# Interface replacements in a nanobody against an MbtH-like protein

The target is a small MbtH-like domain-containing protein.

Target sequence: MTSVFDRDDIQFQVVVNHEEQYSIWPEYKEIPQGWRAAGKSGLKKDCLAYIEEVWTDMRPLSLRQHMDKAAG

Starting nanobody: QWQLVESGGGLVQAGGSLRLSCTASGFSFRYTYLAWYRQTAGNEREWVAFISLKSRTRYAKSVKGRFTISRDNAKNTVYLQMNSLKPEDTAVYYCATWSVLDAEEAEIHWGQGTPVTVSS

The two are predicted to dock like this:
Amino acid sequence: MTSVFDRDDIQFQVVVNHEEQYSIWPEYKEIPQGWRAAGKSGLKKDCLAYIEEVWTDMRPLSLRQHMDKAAG
Amino acid sequence: QWQLVESGGGLVQAGGSLRLSCTASGFSFRYTYLAWYRQTAGNEREWVAFISLKSRTRYAKSVKGRFTISRDNAKNTVYLQMNSLKPEDTAVYYCATWSVLDAEEAEIHWGQGTPVTVSS
Repeated sequence: MTSVFDRDDIQFQVVVNHEEQYSIWPEYKEIPQGWRAAGKSGLKKDCLAYIEEVWTDMRPLSLRQHMDKAAG
Repeated sequence: QWQLVESGGGLVQAGGSLRLSCTASGFSFRYTYLAWYRQTAGNEREWVAFISLKSRTRYAKSVKGRFTISRDNAKNTVYLQMNSLKPEDTAVYYCATWSVLDAEEAEIHWGQGTPVTVSS
């Protein structure tokens, strides 16, 4: 076994950072500093499908805000 | 060791086409969101296109209908087909990657950039 992230049969949760960027994390493990639960849990495929639906602008939040400020 | 290498840039006349490529070594694109950005002199990087894990695509308004992003996970490569090029498309183009696995390893990885010049 090389990684828990290779498992398709355990519970993950979707996590989001302060830059509104998304990732997955095992539900049983403490969420890393800088991240928070996004309110979705399930198998890896379910969590990835959720991210697919909700994350539509890959730019980190700080970059988006900076670009808006510079443009205007 | 991670590497992202863009290629395909160059000088082209307005109305022409170029195909950009970005190939990864040292990691797999399987769980990776991919994007193209561009940067003109004196400005910040501008998002151009995005492709998801399931190959859903989105485009900036300024390029929609002219540019097409695609991916080939077997070759660890993302493409940007640029048609009907305009002088306003002149920029350094960057690929960007984000793996959605493992929050502890999450960060945006940028390529070195490939310059594109569209002459009138």

The target site includes a strand (Gln21 to Trp25), nearby Pro32 and Trp35, a helix bearing Leu48, Ile51 and Glu52, and a loop from Trp55 to Pro60. Numbering is sequential along each chain, without an antibody scheme. All structures and binding changes are computed, not measured. Each candidate is built on and compared with the baseline, the best design so far.

## 1. Binder positions 33, 56, 100 and 103

The prediction for tyrosine 33 to leucine, arginine 56 to tyrosine, valine 100 to glutamine and alanine 103 to methionine is a loss of binding. In the baseline, binder Val100 and Ala103 hydrogen-bond through their backbones to the target strand, while binder Tyr33 and Arg56 meet target Glu52. The candidate cannot be placed reliably, leaving the cause unresolved.

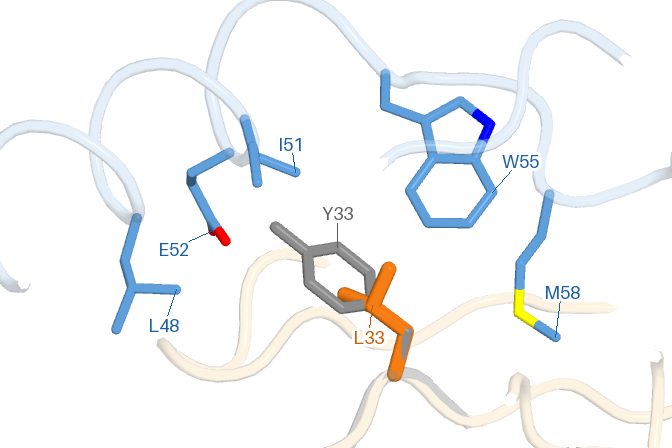
Tyrosine 33 (gray) to leucine (orange), overlaid on the baseline pose, with target Ile51, Glu52 and Met58 (blue). In every panel, a dashed line is a polar contact in that particular model; some don't hold up in repeat predictions, and the text doesn't count them.

## 2. Binder positions 98 and 104

Tryptophan 98 to glycine with glutamate 104 to arginine leaves predicted affinity about equal. Glycine gives up contacts with target Gln21, Tyr22, Trp35 and Trp55, while arginine stays against target Trp25 and Pro32. The contacts do not explain why losing the ring costs so little.

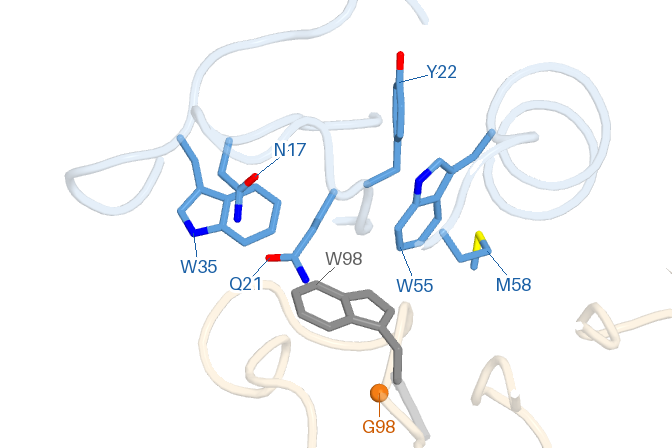
Tryptophan 98 to glycine, with target Gln21, Trp35 and Trp55.

## 3. Binder positions 33, 50, 53 and 96

Tyrosine 33 to phenylalanine, phenylalanine 50 to tyrosine, leucine 53 to asparagine and alanine 96 to valine are predicted to impair complex formation. Binder positions 33 and 53 lose their hydrogen bonds to target Glu52, and asparagine only grazes target Leu48. A poorer hold on the helix may be responsible.

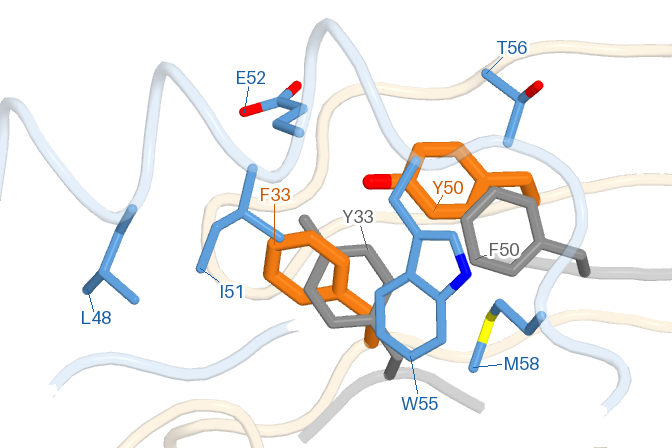
Tyrosine 33 to phenylalanine and phenylalanine 50 to tyrosine, with target Glu52 and Met58.

## 4. Binder positions 33 and 34

Tyrosine 33 to leucine with leucine 34 to histidine is computed to be about indistinguishable from the baseline. Binder Leu33 trades target Ile51, Glu52 and Met58 for Trp55, and binder Leu53 picks up target Ile51, perhaps compensating. Position 34 remains peripheral.

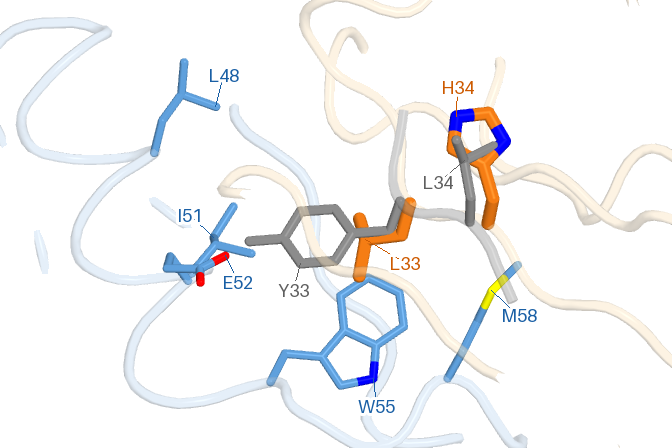
Tyrosine 33 to leucine and leucine 34 to histidine, with target Ile51, Trp55 and Met58.

## 5. Binder positions 31, 33, 52 and 56

Carrying tyrosine 31 to arginine, tyrosine 33 to leucine, serine 52 to arginine and arginine 56 to tyrosine, the binder is expected to bind worse. All four original residues touch the target helix, and no dependable pose emerges without them. Arginine may be too large where serine hydrogen-bonds to target Glu52, although its effect is not isolated.

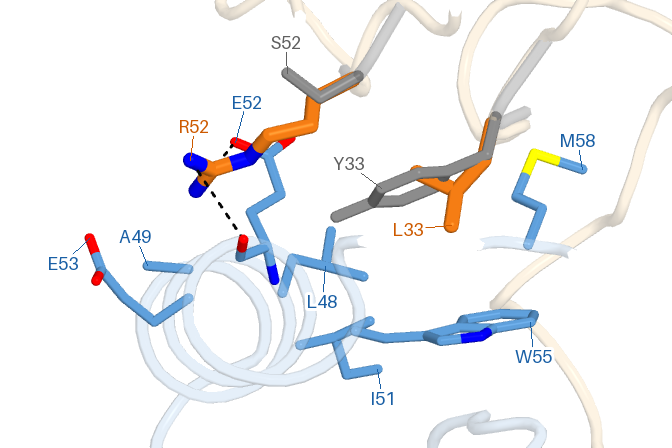
Tyrosine 33 to leucine and serine 52 to arginine, with target Leu48, Ile51 and Glu52.

## 6. Binder position 103

The alanine 103 to glycine candidate is predicted to bind far more weakly. Alanine rests against target Trp25 and Trp35, and its backbone hydrogen-bonds to target Ser23 and Trp35. Glycine yields no reliable pose, suggesting that the methyl group fills this aromatic niche, restrains CDR3, or both.

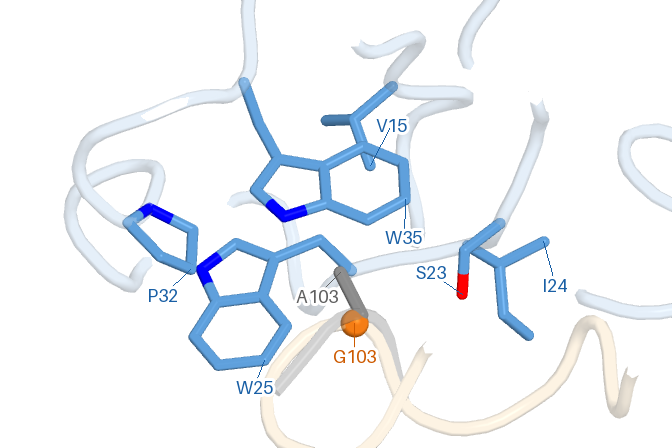
Alanine 103 to glycine, with target Ser23, Trp25 and Trp35.

## 7. Binder position 50

The prediction for phenylalanine 50 to glutamate is a gain, and this candidate becomes the baseline. Glutamate keeps the contact with target Met58 and adds a hydrogen bond to its backbone, which phenylalanine's ring cannot make. Binder Arg58 gains a salt bridge to target Asp57, and binder Tyr33 a hydrogen bond to the target Trp55 backbone. Together these plausibly outweigh repulsion between the glutamate and target Asp57.

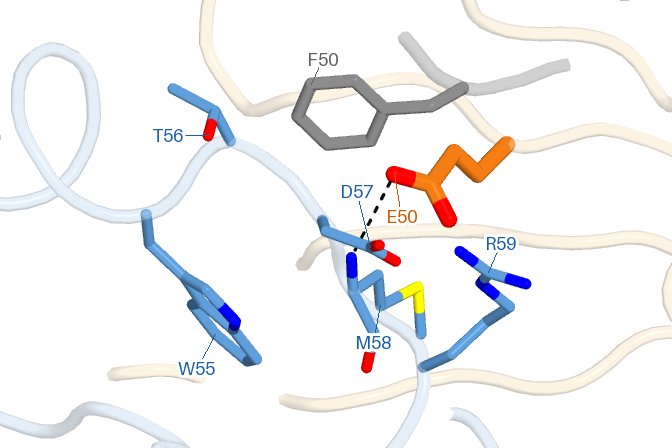
Phenylalanine 50 to glutamate, with target Asp57 and Met58.

## 8. Binder positions 54, 56, 98 and 104

Lysine 54 to arginine, arginine 56 to lysine, tryptophan 98 to arginine and glutamate 104 to arginine lower predicted affinity. In the new baseline, binder Arg56 forms a salt bridge with target Glu52 and hydrogen-bonds to the target backbone. Lysine loses these despite keeping the charge, and binder Arg98 no longer packs against target Gln21 and Trp35. Either change may contribute.

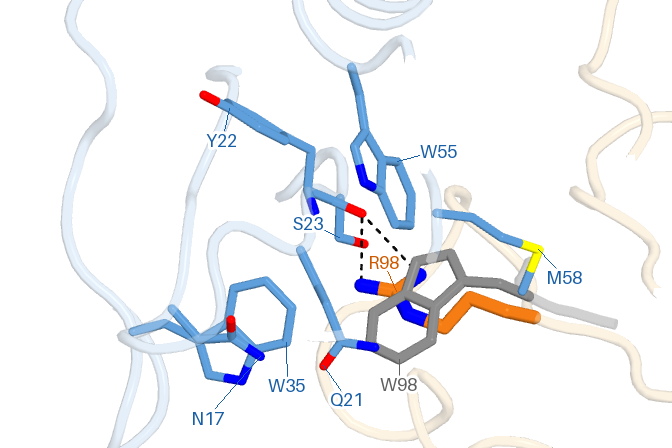
Tryptophan 98 to arginine, with target Gln21, Trp35 and Trp55.

## 9. Binder positions 104 and 108

Glutamate 104 to methionine with isoleucine 108 to leucine makes little difference to computed binding. Methionine lies against target Trp25 and Pro32 as glutamate does, suggesting that the charge is dispensable. Position 108 stays at the fringe of the interface.

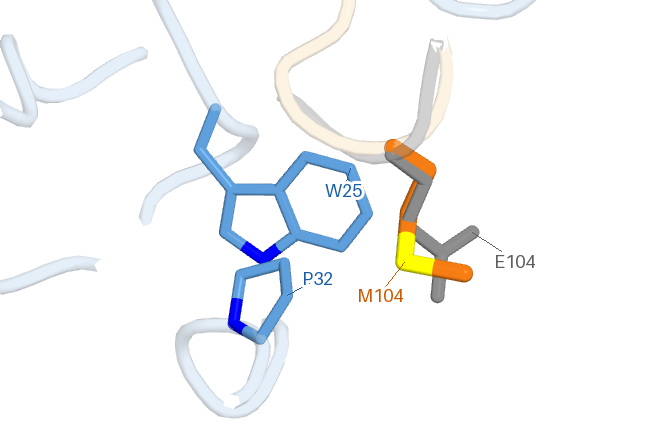
Glutamate 104 to methionine, with target Trp25 and Pro32.

## 10. Binder positions 56 and 102

Arginine 56 to tyrosine with aspartate 102 to leucine gives a much looser predicted complex. Tyrosine loses arginine's salt bridge and hydrogen bonds. Position 102 leaves target Phe5 for the niche at target Trp25 and Trp35, and binder Val100 loses contacts with target Ser23 and Ile51. Leucine may be pulling CDR3 out of register.

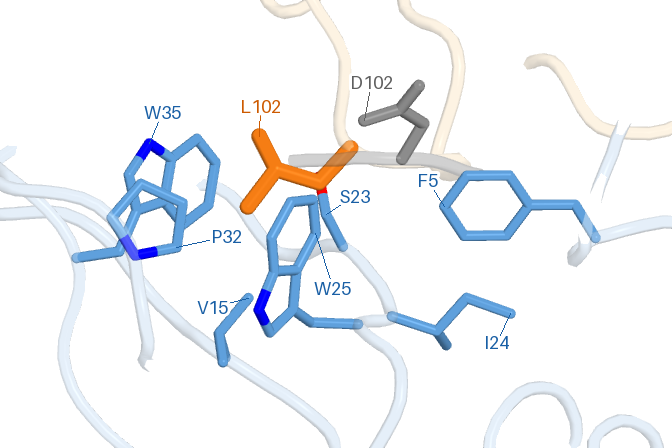
Aspartate 102 to leucine, with target Phe5, Trp25 and Trp35.

## 11. Binder positions 98 and 106

Carrying tryptophan 98 to phenylalanine and alanine 106 to serine, the binder is expected to bind better, and both replacements enter the baseline. The smaller ring still meets target Gln21 and Trp55, though it loses target Trp35 and the hydrogen bond to target Tyr22. Serine stays against target Trp35 and adds a hydrogen bond to target Ser23, while binder Val100 reaches target Tyr22. The two contributions cannot be separated.

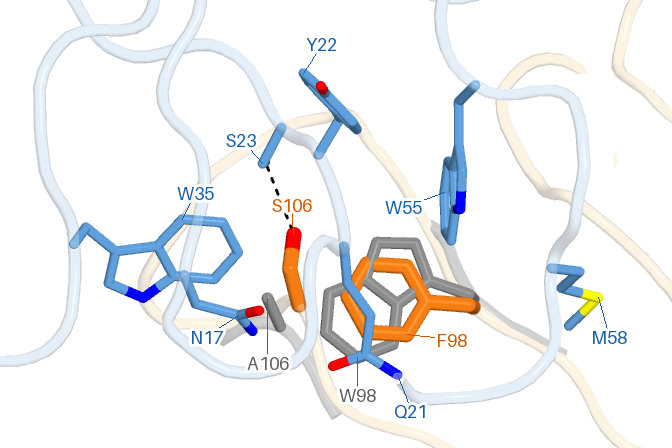
Tryptophan 98 to phenylalanine and alanine 106 to serine, with target Ser23, Trp35 and Trp55.

## 12. Binder positions 34 and 103

With leucine 34 to threonine and alanine 103 to aspartate, the candidate is predicted to bind far more weakly. Position 34 remains marginal, whereas aspartate keeps none of alanine's packing or backbone hydrogen bonds. A carboxylate is probably costly to bury against target Trp25 and Trp35.

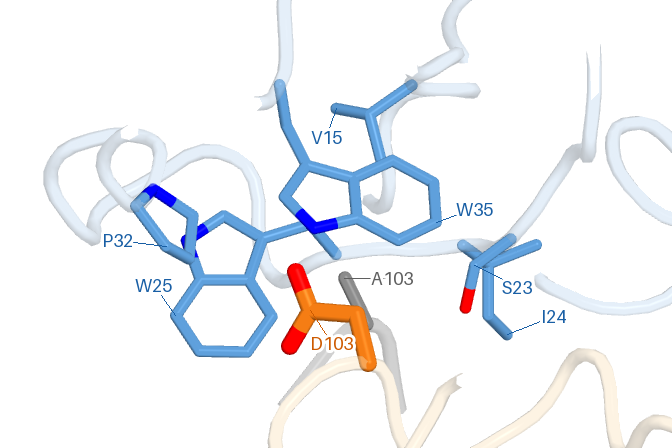
Alanine 103 to aspartate, with target Ile24, Trp25 and Trp35.

## 13. Binder positions 97 and 101

The prediction for threonine 97 to asparagine with leucine 101 to tyrosine is a loss. Tyrosine adds hydrogen bonds to target Phe5 and Asp6 but lacks leucine's contact with target Ile24, and binder Val100 loses target Tyr22. Position 97 hardly engages either way. The new polar contacts may not repay the lost packing.

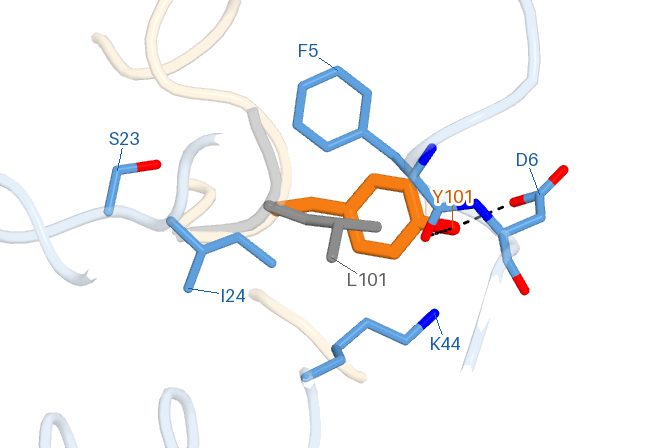
Leucine 101 to tyrosine, with target Phe5, Asp6 and Ile24.

## 14. Binder position 104

Glutamate 104 to arginine alone leaves predicted affinity about equal. Both residues lie against target Trp25 and Pro32, so the aliphatic part of the side chain probably supplies the contact, whatever the charge.

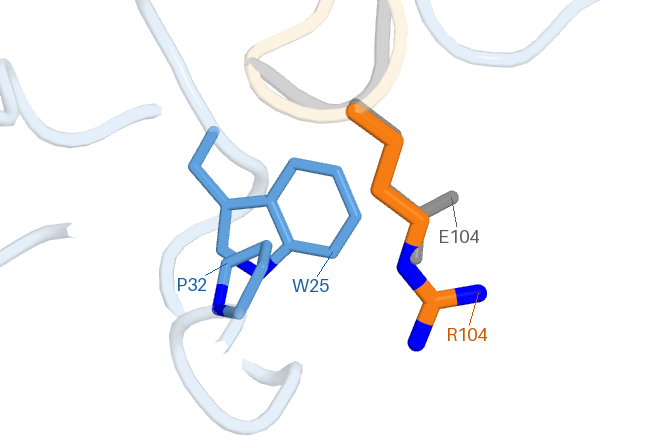
Glutamate 104 to arginine, with target Trp25 and Pro32.

## 15. Binder positions 58 and 100

Arginine 58 to lysine and valine 100 to alanine are predicted to weaken the complex. Lysine preserves the salt bridge to target Asp57. Alanine keeps the backbone hydrogen bonds to the strand but loses valine's packing against target Tyr22, Ile51 and Trp55, a plausible cause. Binder Tyr33 also exchanges its hydrogen bonds to the target backbone for bonding to target Glu52.

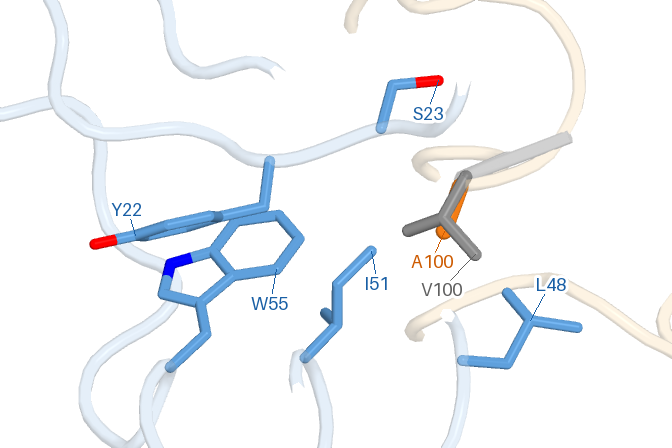
Valine 100 to alanine, with target Tyr22, Ile51 and Trp55.

## 16. Binder positions 33, 97, 104 and 107

Tyrosine 33 to valine, threonine 97 to alanine, glutamate 104 to arginine and glutamate 107 to arginine give a tighter predicted complex, and all are kept. Valine retains packing against target Trp55 and Met58 without tyrosine's hydrogen bonds, and binder Ser52 gains contact with target Met58. Binder Arg104 stays on target Trp25, near the like charge of target Lys29, while positions 97 and 107 make no persistent contact. These contacts do not readily explain the gain.

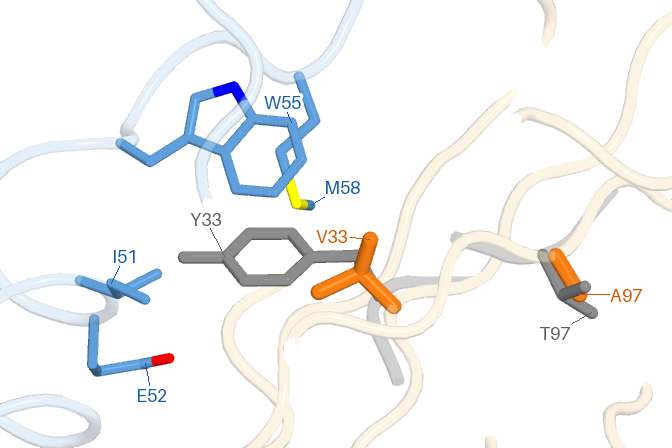
Tyrosine 33 to valine and threonine 97 to alanine, with target Trp55 and Met58.

## Resulting design and target preferences

Candidate 16 is the best overall, with far better predicted binding than the start. It combines the replacements of candidates 7, 11 and 16.

Final sequence: QWQLVESGGGLVQAGGSLRLSCTASGFSFRYTVLAWYRQTAGNEREWVAEISLKSRTRYAKSVKGRFTISRDNAKNTVYLQMNSLKPEDTAVYYCAAFSVLDARESRIHWGQGTPVTVSS

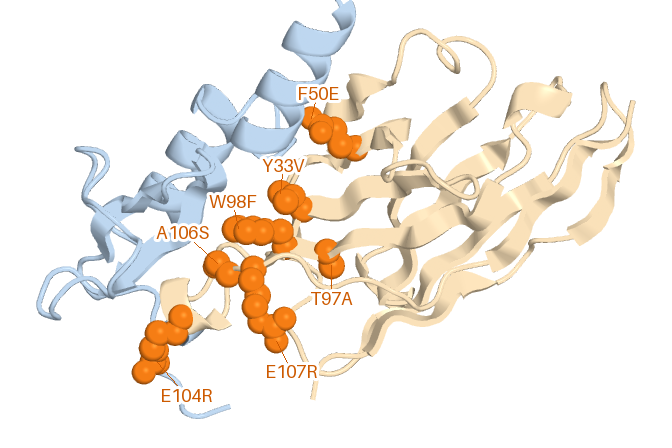
The final complex, with the target pale blue, the binder pale orange and replaced side chains as orange spheres.

The predictions favor a CDR3 whose backbone pairs with target Ser23 and Ile24. Alanine at binder position 103, against target Trp25 and Trp35, is the clearest preference. Combined replacements also support binder Val100 against target Ile51 and Trp55, binder Leu101 and Asp102 beside target Phe5, and binder Phe98 together with Ser106.

Along the target helix and loop, the predictions favor polar CDR2 residues: glutamate at 50 for the target Met58 backbone, probably arginine at 56 for target Glu52, and a positive charge at 58 for target Asp57. Binder position 33 can accommodate a smaller hydrophobic residue, and position 104 accepts long side chains of either charge or none.

The predictions argue most directly against glycine at binder position 103. Aspartate there, leucine at 102, tyrosine at 101, alanine at 100 and loss of Arg56 are also disfavored, although each appears only alongside other replacements.